The target was a GAF domain-containing protein from Marinicauda.

Target sequence: MVRMDLERIARLGPVETLEPARTHATAARLDTLDALARSAAMALHTSIGLICLDEGETLRLVGRHGTDLPRVRRENTFCDQTLRELQPLVVSNARLDPRFQFRPFVTGQPGLLAYAGAPLISDTGEVMGTICVLERYGRSFEAGEILSLLRLADLASQALCDMHDDLRAVPARPETPGVTNS

Starting binder sequence: GENELILDEIQYLKVLKKEKKSKEEVKRRLDDLERYLDERYDEFLPGGENDRLNFLWFKVLIESLKERLSR

Predicted structure:
Amino acid sequence: MVRMDLERIARLGPVETLEPARTHATAARLDTLDALARSAAMALHTSIGLICLDEGETLRLVGRHGTDLPRVRRENTFCDQTLRELQPLVVSNARLDPRFQFRPFVTGQPGLLAYAGAPLISDTGEVMGTICVLERYGRSFEAGEILSLLRLADLASQALCDMHDDLRAVPARPETPGVTNS
Amino acid sequence: GENELILDEIQYLKVLKKEKKSKEEVKRRLDDLERYLDERYDEFLPGGENDRLNFLWFKVLIESLKERLSR
């Protein structure tokens, strides 16, 4: 069980009790993201599916199937390219791709060779991260599989927007009148 | 590039939301953007697989944003 936010429990004194409604809402959102990541892996027949939140130098794996890693350095990913170009990326065999063939995550561990990924766009057009699938073997992705990934990208974007709105509704920080955050 | 220009147009939705524009006006902007993409279809065709993938992605994205408006 993941320890909850210490600010939430401070009002209860030394008792380490979670507020069930906030904990269940956050857990339900993360379960949804994990389910979407699993759906992407299943729809595209890969061992790994991810929903990644872009944090700058790192990607936070907020939805994950086939890995337990919570974060990865953005430079060690195919998703870095997806985010730099702001367009979907399909790599059928990274050992044959001049952009990736010498990258450590291809030549060493984890040895990822196939990738399909797309940027996740908020309701206001901002880039939030990526959805992607990964495989340790080279393979071609069919047009129908890619369309499925793009549809799942829509669902993942919406789930991330909903999660962001839920975080704003939680009094986790002081409310400041007239201040807008983007 | 061309992707950035289209994303900038989509990000204009942020301005419309801040100005409290109606859902119909936002939908009209998205319809206009989709028409713009359709008129440029031939520019996406000659660019090979990546350009076709981008065209498909923007079409799916615009459809998704319209559907989100209806919620």

All the structures and binding effects that follow were computed, and none was measured.

## Step 1: L13K

We began with L13K, which was predicted to make the binder bind worse. Leu13, in the binder's first helix, had rested against the target's Thr124. With lysine there, no reliable pose emerged, so any explanation is tentative, but a charge may have been a poor substitute for that nonpolar contact. The starting design remained our reference, the best design so far.

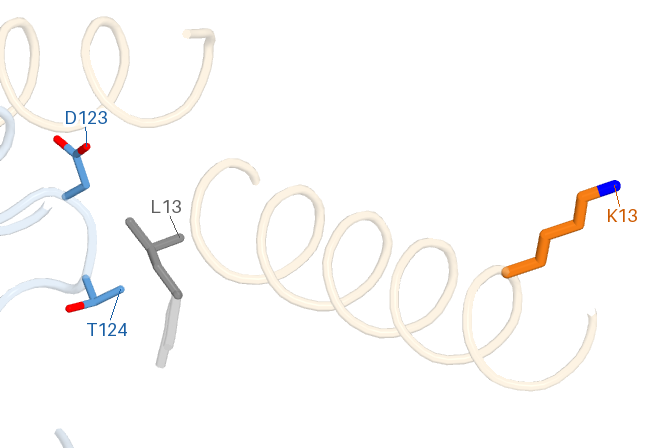
L13K beside target Asp123 and Thr124, with the variant overlaid on the earlier pose, the old side chain gray, the new one orange and target residues blue. Here and below, any dashes link polar atoms that lie close in one sampled model; the description keeps to bonds found in a majority of the models.

## Step 2: N50S

N50S yielded a far tighter binder in the prediction and became the reference. Asn50, in the third helix, had made no consistent contact, whereas serine hydrogen-bonded to the target's Gln87. The pose also moved: binder Leu53 gained target Val90, while the first helix lost hydrogen bonds to Gln87 and Gly125 and a contact with Thr124. The gain may therefore have reflected the new seating as much as the new bond.

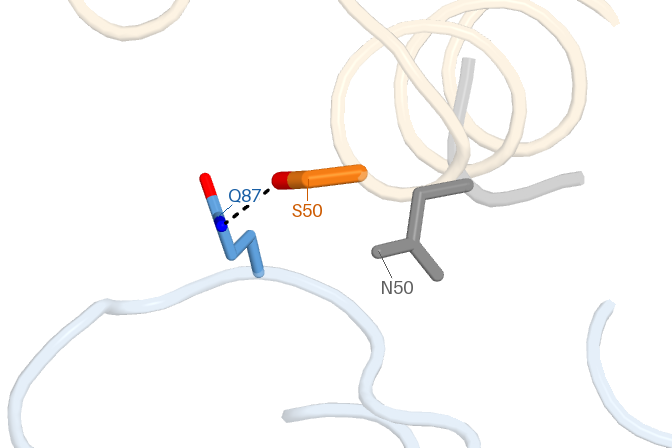
N50S shown with target Gln87.

## Step 3: L53H

For the L53H variant, the modelled interface bound better, and this replacement was kept. In the third helix, Leu53 had lain against the target's Pro88, Leu89 and Val90. Histidine held on to Val90 and exchanged the others for Ile146. Reaching across to that helical residue may have been what helped.

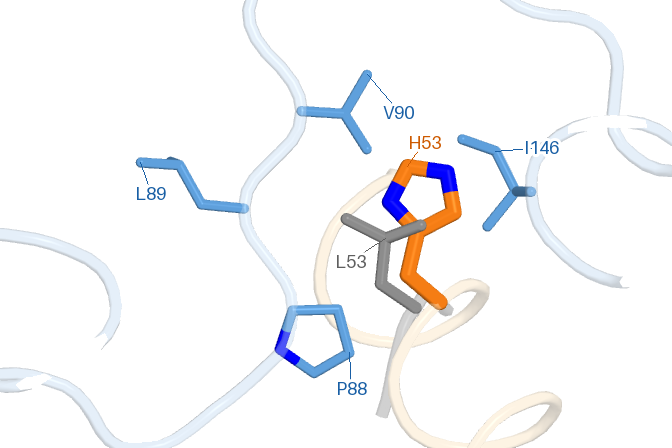
L53H among target Pro88, Leu89, Val90 and Ile146.

## Step 4: L56M

The L56M variant was predicted to bind about as tightly as the reference and was not kept. Leu56, a turn further along, had only grazed the target's Ala143, Ile146 and Leu150. Flexible methionine settled against Ile146, Leu147 and Leu150, but the fuller contact brought no evident benefit.

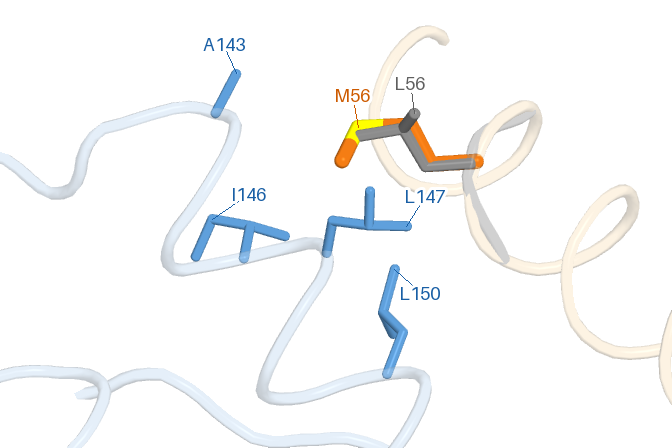
L56M facing target Ala143, Ile146, Leu147 and Leu150.

## Step 5: V15A

Against the reference, V15A conferred essentially no change in computed binding, so valine stayed. Val15, in the first helix, had only brushed the target's Asp123 and Thr124, and alanine made no lasting contact. In this design there was apparently little to lose.

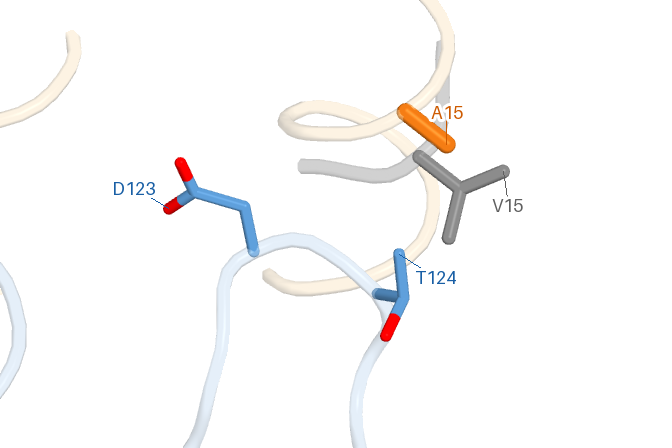
V15A near target Asp123 and Thr124.

## Step 6: S64A and R68E

The variant combining S64A and R68E was predicted to bind worse and was dropped. Both third-helix residues had engaged the target's Asp154, Ser64 through a hydrogen bond and Arg68 through a salt bridge. Alanine hardly reached Asp154, and glutamate merely skimmed Gln158. Reversing a charge near an aspartate was a plausible cause, though the two effects could not be separated.

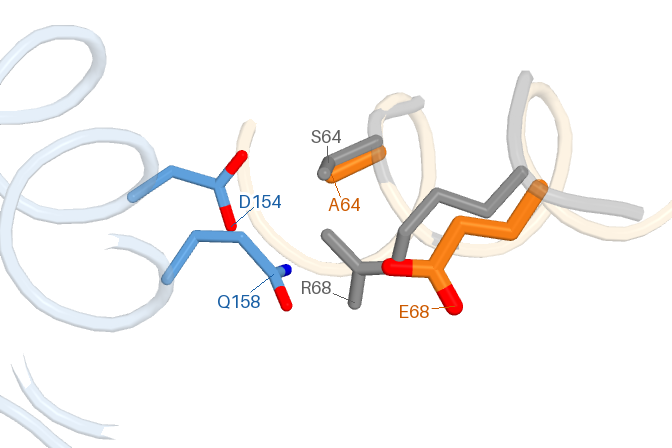
S64A and R68E with target Asp154 and Gln158.

## Step 7: N3R and Q11N

Together, N3R and Q11N, both in the first helix, improved predicted binding and gave us a new reference. Asn3 had by then no stable contact. The longer arginine hydrogen-bonded to the backbone of the target's Glu85 and Leu86, and both bonded to and lay along Gln87. Gln11 had skirted the target's Ile121, Ser122 and Gly125, while asparagine sat against Gly125.

Meanwhile, binder Ser50 lost its bond to Gln87, and Asn54 its packing there. Arginine's reach offered an attractive explanation for the gain, but neither replacement was tested alone.

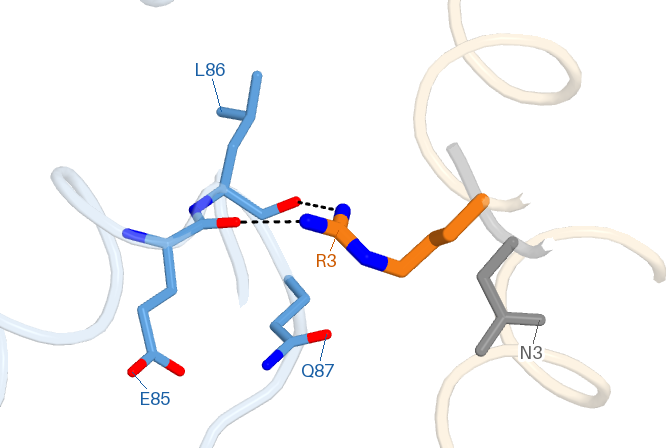
N3R with target Glu85, Leu86 and Gln87.

## Step 8: V15A

Applied to this newer reference, V15A yielded a looser binder in the model and was set aside. Val15 now leaned on the target's Thr124, whereas alanine only just reached Asp123. A replacement that had been harmless earlier probably mattered now because valine had a contact to lose.

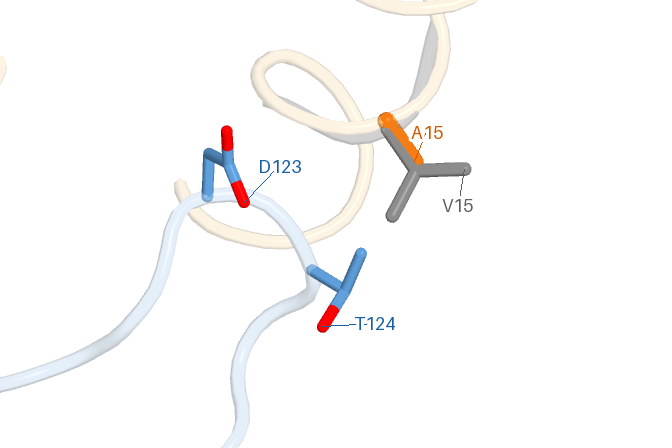
V15A beside target Asp123 and Thr124.

## Step 9: S70A

For S70A, the interface was expected to bind about the same, and the reference stood. Near the end of the binder's third helix, neither serine nor alanine engaged the target consistently, which fitted the outcome.

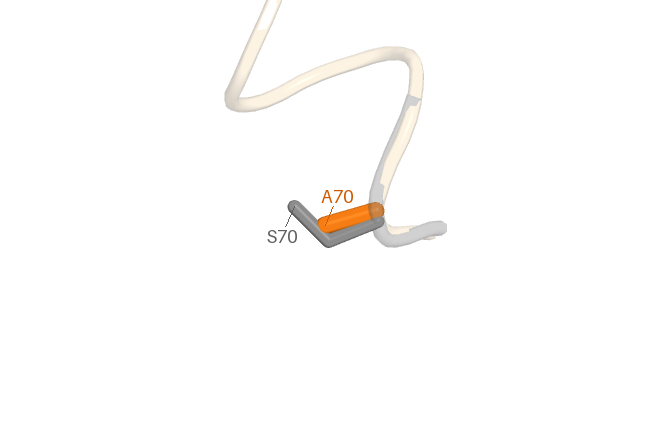
S70A, with no target residue close enough to draw.

## Step 10: H53I and S64G

The variant carrying H53I and S64G was predicted to bind more tightly, and both replacements were carried forward. Isoleucine preserved histidine's contacts with the target's Val90 and Ile146 and recovered Pro88, a sensible fit for a branched hydrocarbon on a nonpolar patch. Glycine gave up serine's hydrogen bond to target Asp154. That bond was evidently dispensable here, although we could not assign the gain to either change alone.

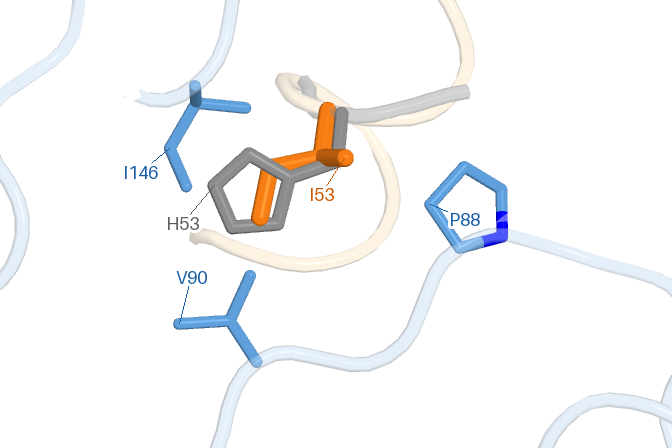
H53I among target Pro88, Val90 and Ile146.

## Step 11: K18F

K18F diminished computed binding and was not adopted. Binder Lys18 had stretched along the target's Asp123 and Thr124, despite lying near the like-charged Arg168. Phenylalanine removed that charge but scarcely met Asp123. A flexible, positive side chain may have suited this acidic, polar loop better than a rigid ring.

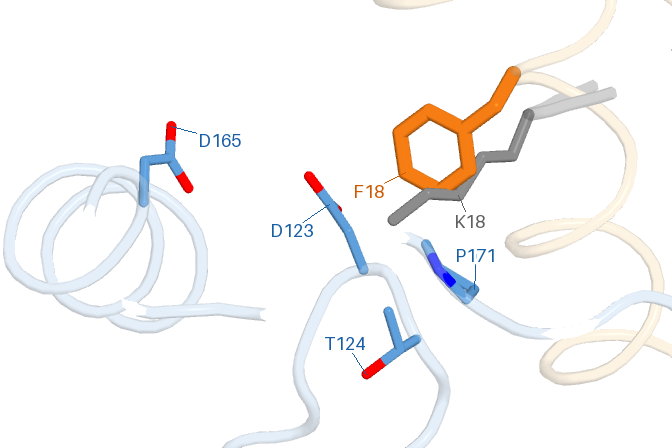
K18F with target Asp123, Thr124, Asp165 and Pro171.

## Step 12: K18F and L56M

With K18F and L56M combined, predicted binding was worse, and the reference held. This time phenylalanine retained lysine's contact with target Thr124, though not with Asp123. Methionine met target Ile146, where leucine had only grazed Leu150. Given their separate results, K18F was the likelier liability.

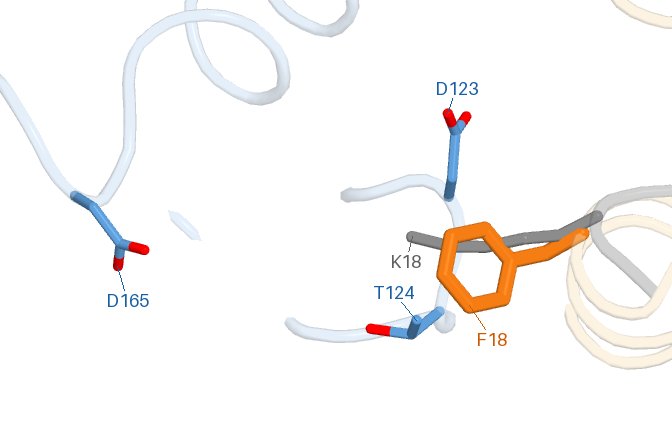
K18F with target Asp123, Thr124 and Asp165.

## Step 13: L56Q

L56Q was predicted to make the binder bind far worse and was discarded. Both leucine and glutamine made only slight contact with target Leu150, so the local contacts did not explain such a drop.

The pose, however, shifted. Binder Leu61 gained target Ile121, and Leu65 and Arg68 gained Asp123, while in the first helix Leu7, Asn11 and Lys14 came away from Ile121, Gly125 and Asp123, respectively. Since methionine had been tolerated, a polar amide beside this hydrophobic surface may have unsettled the arrangement.

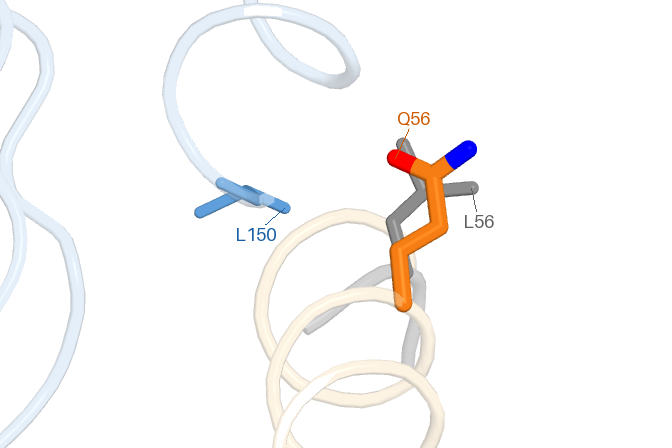
L56Q beside target Leu150.

## Step 14: V15A and R28Q

V15A together with R28Q yielded a looser binder in the prediction, and neither was kept. Again, valine's contact with target Thr124 gave way to a glancing one with Asp123. Position 28, in the binder's second helix, had no regular target partner before or after. V15A had been harmful alone in step 8 and could have accounted for the loss.

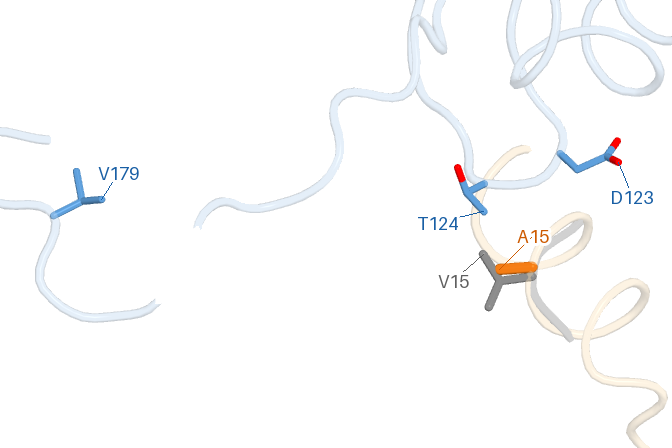
V15A with target Asp123, Thr124 and Val179.

## Step 15: L7V

For L7V, the modelled interface bound worse, so leucine stayed. From the first helix, Leu7 had nestled against the target's Leu86 and Ile121. Valine held neither, presumably because it was a carbon too short.

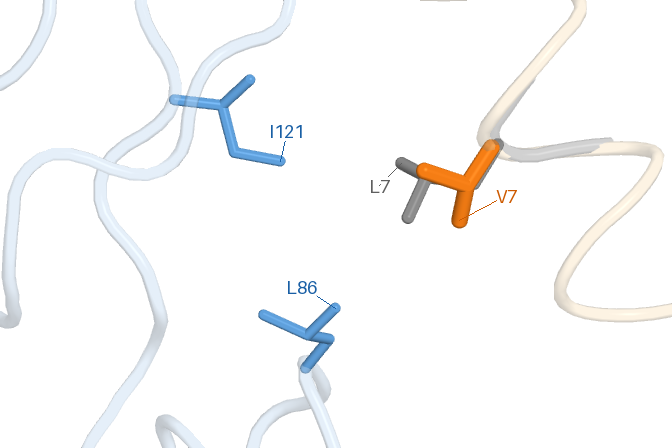
L7V facing target Leu86 and Ile121.

## What the predictions favored

The best design came from step 10 and differed from the start by N3R, Q11N, N50S, L53I and S64G. It was predicted to bind far better than the starting binder, with a confidently modelled interface.

Final binder sequence: GERELILDEINYLKVLKKEKKSKEEVKRRLDDLERYLDERYDEFLPGGESDRINFLWFKVLIEGLKERLSR

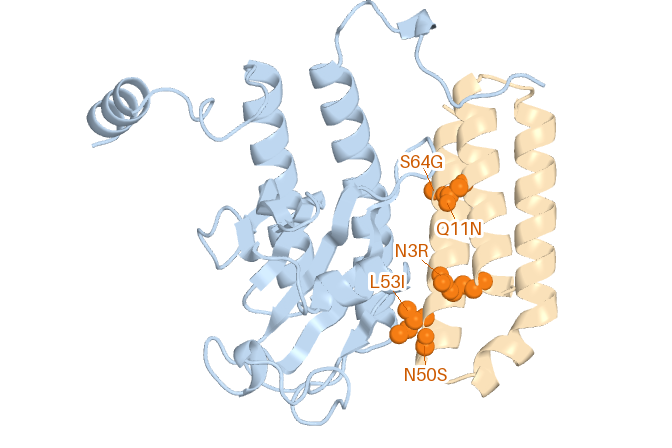
The final complex, with the target pale blue, the binder pale orange and side chains that differ from the start as orange spheres.

The predictions favored a hydrophobic center. Binder Trp57, never varied, covered the target's Leu86, Gln87, Pro88, Pro119, Ile121 and Leu150. Around it, the binder offered a full-length leucine at 7, isoleucine at 53 for Pro88, Val90 and Ile146, and Val60 for Leu150 and Arg151. Position 56 accepted leucine or methionine.

At the edges, the favored design used polar partners. Binder Arg3 and Asn54 hydrogen-bonded to target Gln87, while Glu63 and Arg68 formed salt bridges with Arg151 and Asp154. Binder Asn11, Lys14, Val15 and Lys18 lined the target loop from Asp123 to Gly125. Serine at 50 had brought a large predicted gain, although its hydrogen bond did not persist.

The predictions argued against shortening binder Leu7 or, once it touched the target, Val15. They also disfavored phenylalanine at 18, glutamine at 56 and, less certainly, lysine at 13 or an acid in place of Arg68.